The target is the phosphonate metabolism transcriptional regulator PhnF from Alicyclobacillaceae.

Target sequence: MIQKQNRIPYYLQLADHLIGMIQRGELSVGDKIPSEMTLSRRYQVNRHTVRQAVAKLTSLGWVTTVKGVGSFVKQRPIVPYALSQHTRFSDEIDRLGRSHRGQLISCELDVATESERRQLLLSDSARVYRLEIVRYVDDEPFSVATSTLPENAVPNLGNHLDDFHSLYDILQTHYHFRPIRVRSVIRAMFCTVKEAMFLPKDSPILQIESLMIHPDGFPVEAANTRVRGDMNELTVEFHHGVDVL

Starting minibinder sequence: SEKEIIEDIRLMDDEELLNFFADWLGENGVEFPLDDRKYPELYFKVEVYFDDDGKAHIRVFDKDGNLVFEKVLS

Here is the predicted structure of the unmutated complex.
Amino acid sequence: MIQKQNRIPYYLQLADHLIGMIQRGELSVGDKIPSEMTLSRRYQVNRHTVRQAVAKLTSLGWVTTVKGVGSFVKQRPIVPYALSQHTRFSDEIDRLGRSHRGQLISCELDVATESERRQLLLSDSARVYRLEIVRYVDDEPFSVATSTLPENAVPNLGNHLDDFHSLYDILQTHYHFRPIRVRSVIRAMFCTVKEAMFLPKDSPILQIESLMIHPDGFPVEAANTRVRGDMNELTVEFHHGVDVL
Amino acid sequence: SEKEIIEDIRLMDDEELLNFFADWLGENGVEFPLDDRKYPELYFKVEVYFDDDGKAHIRVFDKDGNLVFEKVLS
Repeated sequence: MIQKQNRIPYYLQLADHLIGMIQRGELSVGDKIPSEMTLSRRYQVNRHTVRQAVAKLTSLGWVTTVKGVGSFVKQRPIVPYALSQHTRFSDEIDRLGRSHRGQLISCELDVATESERRQLLLSDSARVYRLEIVRYVDDEPFSVATSTLPENAVPNLGNHLDDFHSLYDILQTHYHFRPIRVRSVIRAMFCTVKEAMFLPKDSPILQIESLMIHPDGFPVEAANTRVRGDMNELTVEFHHGVDVL
Repeated sequence: SEKEIIEDIRLMDDEELLNFFADWLGENGVEFPLDDRKYPELYFKVEVYFDDDGKAHIRVFDKDGNLVFEKVLS
């Protein structure tokens, strides 16, 4: 499965393969991950690459490492958010009666503003992708998000936006990472003209501002997500399979 | 467990985080104002961040900036 002509680093390819083994049940919770020597020999990669792959699994919560003993498949929570392209959305119990989709409104590649450079720890000349995304729940507009990503974290992102469904699915599929939250702030706000282009103008709005990092520790996304504050009643109704309507 | 909650908060997207806090804060005695007839902008700001030890800090502030709820998960 390791492809030397692939632009994806060998350690990411190996990590993805090992995760697949866990998901398929070839490695079960509590099982020891094969030794560095075994993995190095089996996949024809050096031991440093194996260490990087296992470190990736640890950072994503797939394994626990016990120094001097080995790495073991970790019991994951009931709703894991790691790594499978589309399977998670289709497998979650609370979402069986609901549809979710994202619509990409715009994608710009521009020199980062001073604020963006401070948030994302970028150099003076760094560029960012800015995406405007509307999400729908059961064909109603649910949220508007502005996602800002450093170009260097997602080279050629513009080439992967056809048939847009989900930014995080694109990141997983083409860049092999899921953003990890560093901090978020949630505030209530009134709908502004910008939100009213996509959301009902009389709706109360919850704003979520988030900083996300790559599993390797560098900032990868600053997000400003504005969500309809009235959707809580709709969420509860669909969760219980509401017959009223 | 609290460790599972920390991991989930790290990995969920923003809409998932909002839904999580709507339930979790209520379970902890904090009314998270997702009700369509309330004015939540008058009563809260919710922060979540992670310290150097990997503990999650969840803080809720009222409209005047007073801290009204705090929980540390570890």

All structures and outcomes here are computed predictions, untested by experiment.

What happens when the binder's Arg10, in helix 1, is mutated to Gln? The arginine rests against target Ile180 and hydrogen-bonds to the backbone of target Arg181. The variant ranks higher and becomes the running best. Gln10 keeps the Ile180 contact and the backbone-to-backbone bond, while the pose shifts and binder Glu4 reaches target Lys4, Tyr10 and Val45. Removing a positive charge beside Arg181 may be what helps.

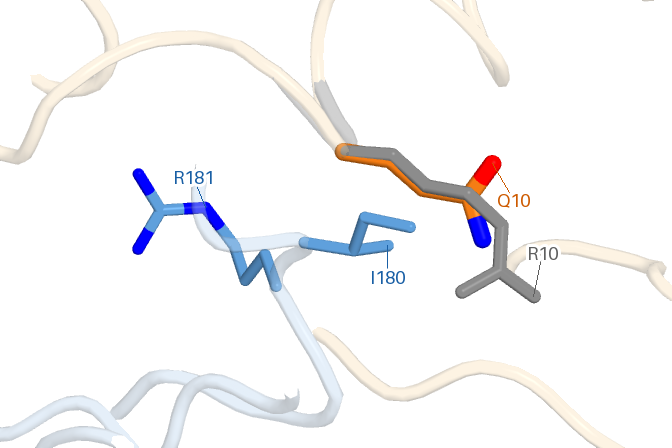
Arg10 to Gln is overlaid near target Ile180 and Arg181, with the old side chain gray, the new one orange and target residues blue. In every panel, a dashed line is a polar contact in that particular model; some don't hold up in repeat predictions, and the text doesn't count them.

With Gln10 carried forward, how does Phe21 to Tyr fare? This ring in the binder's helix 2 lies against target Ile186. The predicted effect is strongly negative, and the variant cannot be placed reliably on the target. The added hydroxyl probably suits this nonpolar contact poorly, since burying a polar group without a partner is costly.

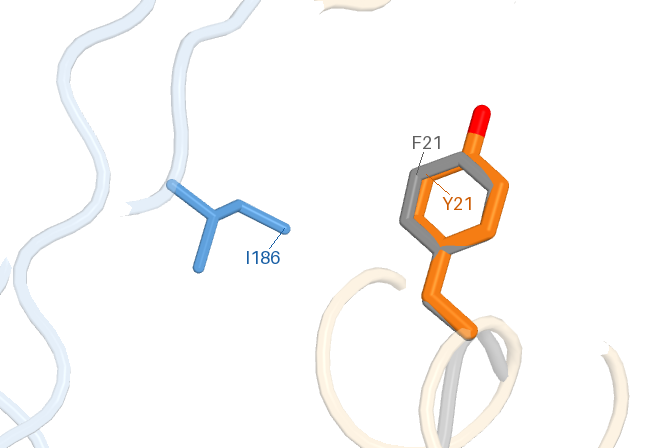
An overlay shows Phe21 to Tyr beside target Ile186.

What follows from pairing Asp13 to Leu with Leu42 to Glu? In the binder, loop residue Asp13 touches target Tyr168 and bonds through its backbone to target Arg181, while Leu42 in helix 3 only grazes target Ala188. The pair ranks far lower and yields no dependable pose. Either mutation could disturb the binder's local structure, but this round cannot separate them.

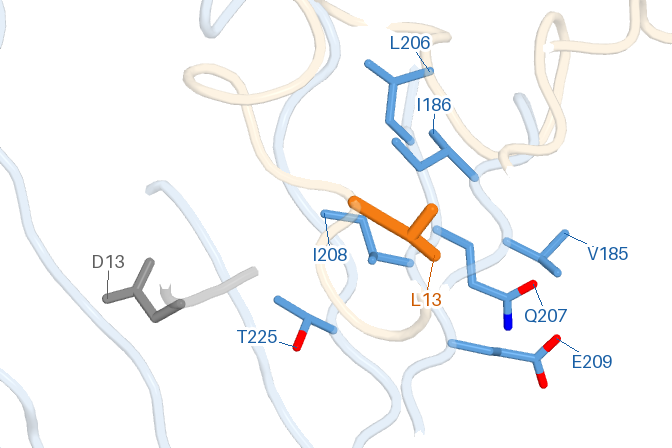
Asp13 to Leu is overlaid with target residues including Ile186, Ile208 and Thr225.

How does the binder respond to Leu18 to Glu together with Glu41 to Trp? Leu18, in helix 2, nestles against target Leu206 and Val227, whereas Glu41, in helix 3, has no lasting target contact. The predicted effect is large and negative, with no trustworthy placement. A charge facing a hydrophobic patch is a likely cause, though the tryptophan may contribute.

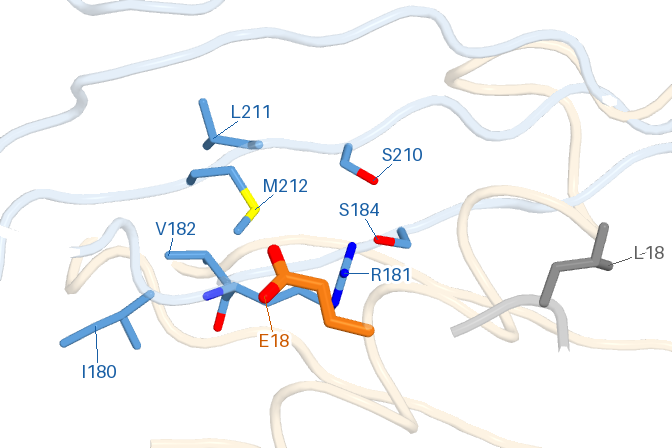
Leu18 to Glu appears in an overlay with target Arg181, Ser184, Ser210 and their neighbors.

Where does Leu11 to Met rank? This leucine in the binder's helix 1 touches target Pro9, and its backbone bonds to target Arg178. It ranks lower than the running best. Methionine keeps the bond and leans on Arg178, but the shifted pose loses the Pro9 contact and several made by binder Glu4. The branched leucine may simply fit better here.

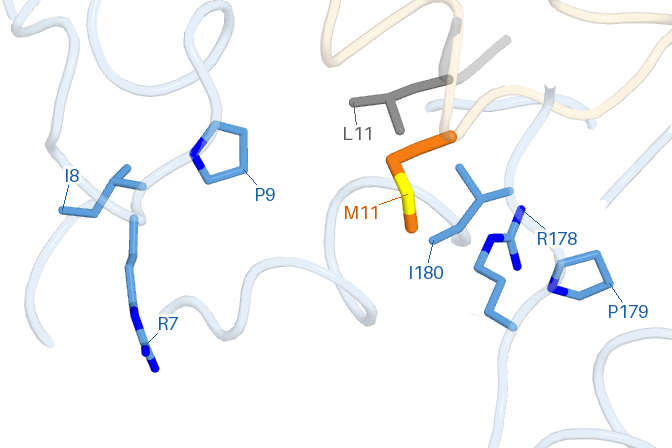
Leu11 to Met is shown among target residues including Pro9, Arg178 and Ile180.

What does lengthening a side chain by one carbon do in Asp8 to Glu? From the binder's helix 1, Asp8 lies against target Tyr10 and hydrogen-bonds to its backbone and to target Thr49. The variant ranks far lower. The binder moves, leaving Glu8 without a steady partner. Since the charge is unchanged, the shorter reach of aspartate probably matters for those bonds.

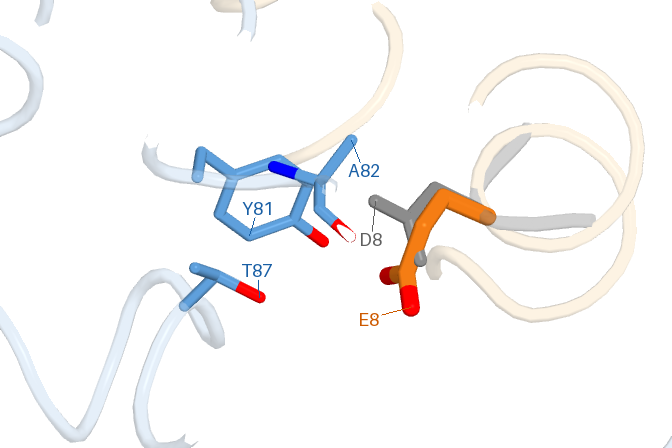
An overlay shows Asp8 to Glu with target Tyr81, Ala82 and Thr87.

What is the effect of Tyr39 to Leu, where the binder's helix 3 meets target Pro204? The predicted effect is negative. Leu39 touches both Pro204 and target Phe190 in an altered pose, and binder Glu4 loses its partners. The local contacts do not explain the drop, although leucine lacks tyrosine's ring and its hydrogen-bonding hydroxyl.

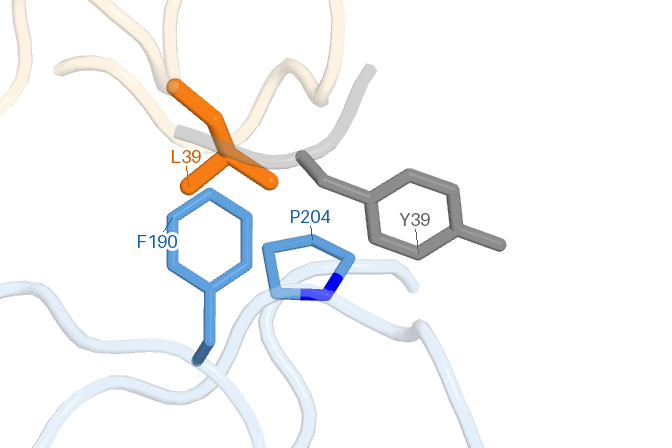
Tyr39 to Leu is overlaid beside target Phe190 and Pro204.

How do Leu11 to Glu and Lys45 to Leu fare together? Binder Leu11 contacts target Pro9 and Arg178, while Lys45, on the binder's first strand, lies against target Val185 and the like-charged Arg187. The combination ranks lower. Glu11 keeps only the backbone bond to Arg178 and Leu45 only the Val185 contact, while binder Glu47 gains a salt bridge to target Arg183. Both replacements for Leu11 lose Pro9, which may matter, but the two mutations here cannot be judged separately.

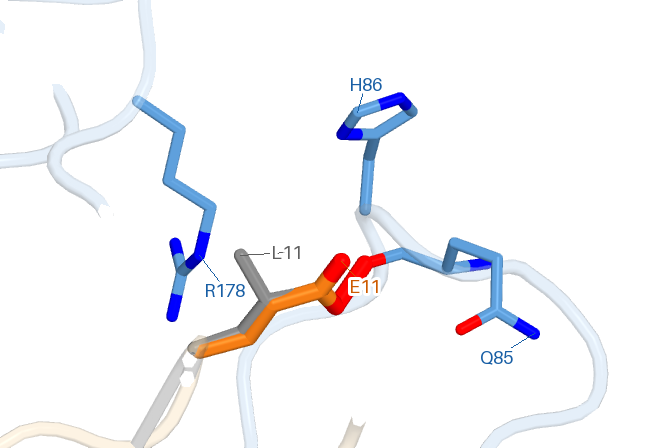
An overlay shows Leu11 to Glu with target Gln85, His86 and Arg178.

What comes of Lys38 to Arg, at a position in the binder's helix 3 with no persistent target contact? This round's predicted effect is negative. Arginine finds no steady partner either, yet the pose changes and binder Glu4 loses its contacts. Nothing at the mutated site accounts for the result.

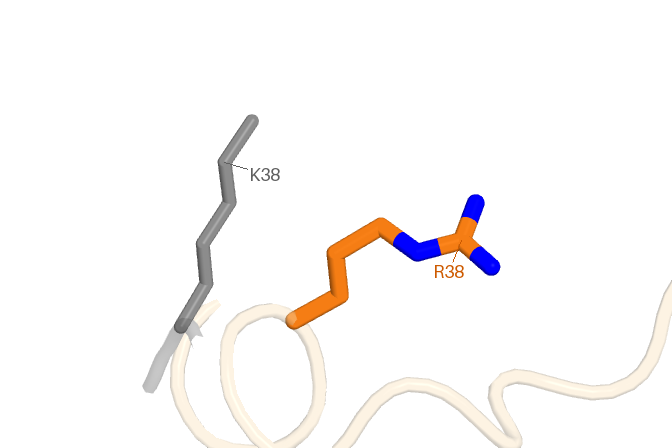
Lys38 to Arg is overlaid with no target residue near enough to draw.

Where does the binder rank with Ile5 to Tyr and Glu41 to Phe? Ile5, in helix 1, touches target Asn46, and Glu41 has no regular partner on the target. It ranks far lower, and its placement is uncertain. Tyrosine may crowd Asn46, or the binder may tolerate the loss of a charged Glu41 poorly; neither mutation is tested alone.

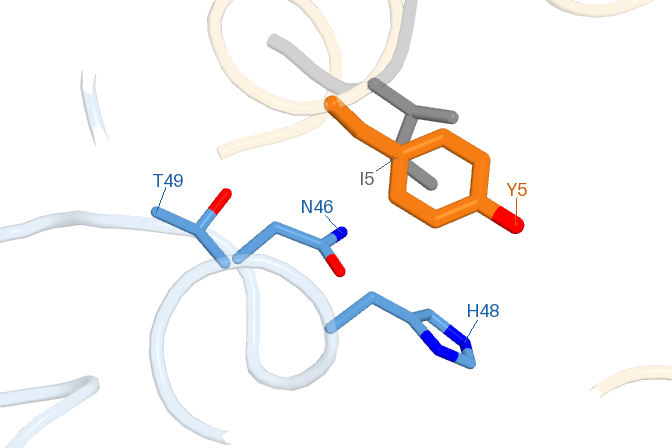
An overlay shows Ile5 to Tyr near target Asn46, His48 and Thr49.

What about Glu7 to Pro combined with Glu41 to Lys? Glu7, in the binder's helix 1, touches and hydrogen-bonds to target Tyr10, while Glu41 makes no stable target contact. The predicted effect is sharply negative, and no reliable pose emerges. Proline cannot make glutamate's side-chain bonds and may break the helix. Still, every variant that replaces Glu41 ranks far lower, so that position could share the blame.

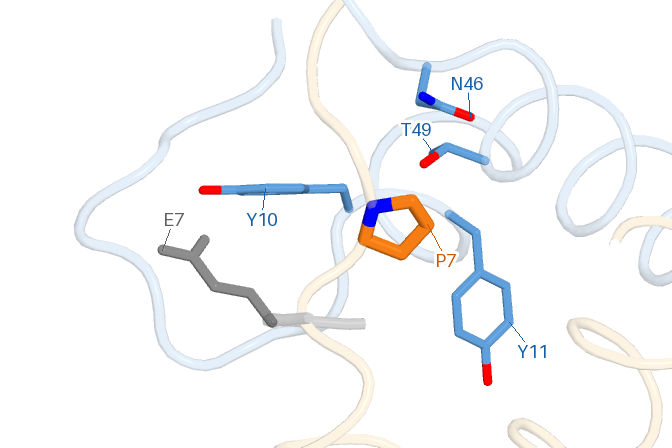
Glu7 to Pro is overlaid near target Tyr10, Tyr11, Asn46 and Thr49.

How does Ala22 to Thr compare with the running best? This alanine in the binder's helix 2 just brushes target Asn232. The variant ranks lower. Threonine makes only glancing contact with target Asn232 and Glu233, and the shifted binder gains contacts with target Phe89 and Ile208 while losing those of its own Glu4. A beta-branched residue may suit the helix less well than alanine.

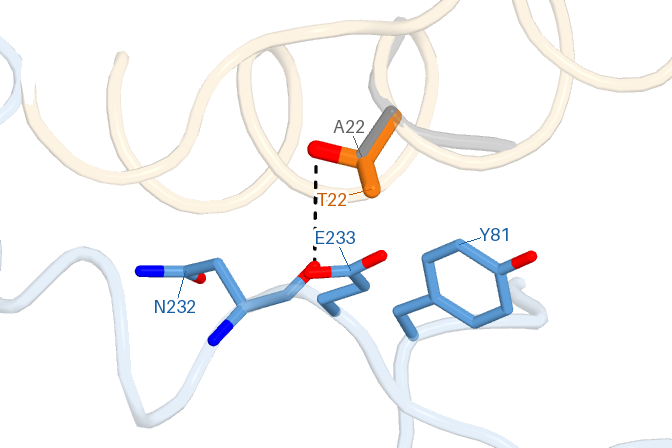
An overlay shows Ala22 to Thr with target Tyr81, Asn232 and Glu233.

What does Ile9 to Trp do in the binder's helix 1, where isoleucine bonds to target Arg181 through its backbone? A large negative effect is predicted. The bond survives, but the indole adds no target contact and the pose moves. The bulky ring may disrupt the binder's own packing, something the interface contacts cannot confirm.

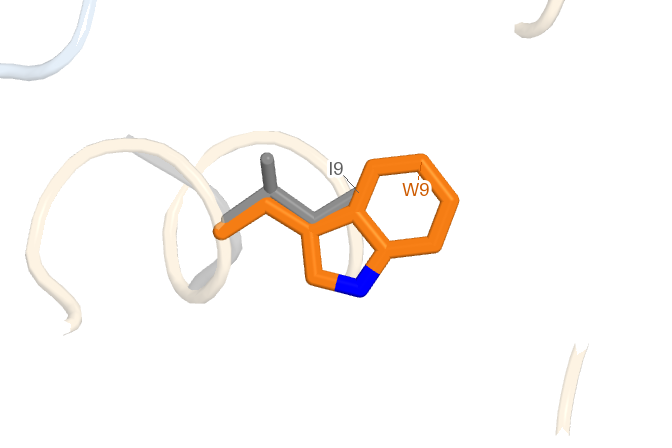
Ile9 to Trp appears in an overlay with no target residue in drawing range.

What results from Phe20 to Ser, at a site in the binder's helix 2 that sits against target His48 and Gln52? The design ranks far lower. Ser20 instead meets target Tyr81 and Leu83, and the binder's helix 1 now touches target Leu83 and His86. Losing the large ring probably removes packing that supports the earlier arrangement.

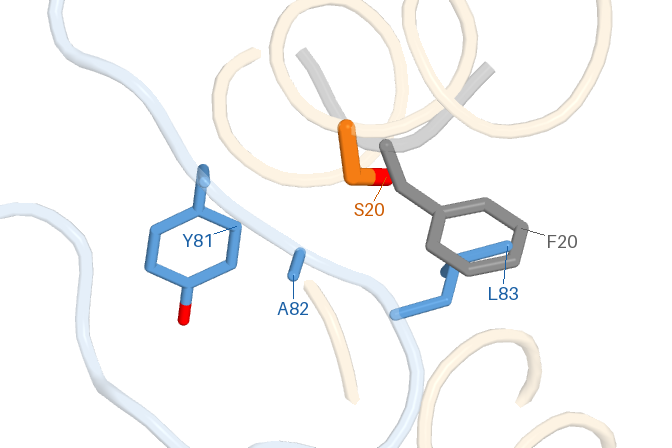
Phe20 to Ser is overlaid beside target Tyr81, Ala82 and Leu83.

How do Asp36 to Pro and Pro40 to Met fare together in the binder's helix 3? Asp36 only skims target Asp230, and Pro40 scarcely reaches target Phe190. The pair ranks far higher and becomes the running best. Pro36 settles against target Pro204, Ile205, Leu206 and Gly229, and Met40 covers target Ala188 and Phe190. In the shifted pose, binder Leu18 adds target Ile186 and Ile208, and binder Met12 reaches target Phe89. Better coverage of this nonpolar surface is the likely reason, though neither mutation can be credited alone. Binder Glu4 loses its contacts here too, so their loss is not enough to explain the earlier drops.

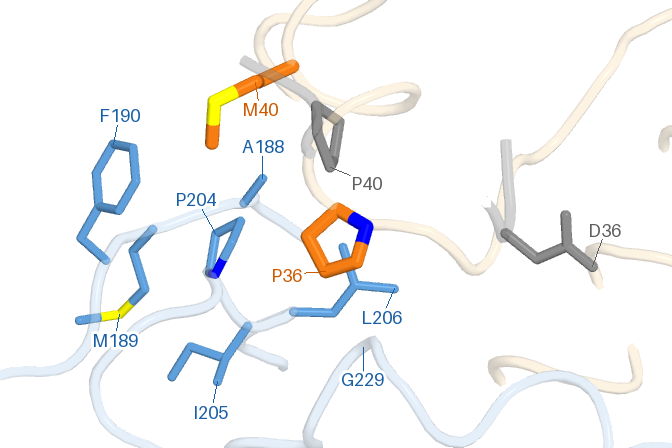
An overlay shows Asp36 to Pro and Pro40 to Met with target residues including Ala188, Phe190, Pro204 and Leu206.

The best design overall carries Arg10 to Gln, Asp36 to Pro and Pro40 to Met. It ranks far higher than the start, and its interface is predicted with confidence.

Final sequence: SEKEIIEDIQLMDDEELLNFFADWLGENGVEFPLDPRKYMELYFKVEVYFDDDGKAHIRVFDKDGNLVFEKVLS

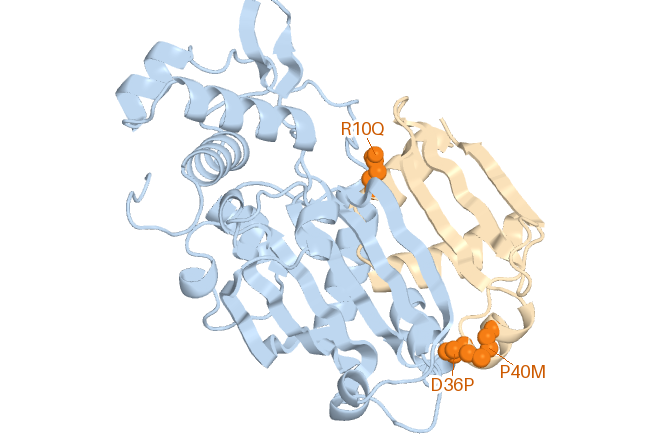
The final complex shows the target in pale blue and the binder in pale orange, with side chains that differ from the start as orange spheres.

The predictions favor a binder that pairs with the target's strand, using the backbones of its Val46, Val48 and Phe50 to bond to target Ile186, Ser184 and Val182. Beside this lies a polar anchor. Target Arg181 bonds to the backbone around binder Gln10, which is preferred over arginine, and forms a salt bridge with binder Asp14. Binder Asp13 and Glu15 offer further acidic side chains to target Arg135. Much of this network is read from the modelled structure and not probed by single mutations.

They also favor nonpolar side chains over target Ile186, Ala188, Phe190, Pro204, Leu206 and Val227. The binder supplies Leu18, Phe21, and Pro36 together with Met40, while its Tyr39 adds both a ring and a hydrogen bond to the Ile186 backbone.

Elsewhere in the binder, the comparisons support keeping Asp8, Ile9, Leu11, Phe20, Ala22 and Lys38, since even conservative swaps can rank lower. They argue against a hydroxyl on Phe21, extra bulk at Ile9 and a small polar residue in place of Phe20. Less certainly, because the mutations come in pairs, they argue against a charge at Leu18, proline within helix 1 and replacing Glu41.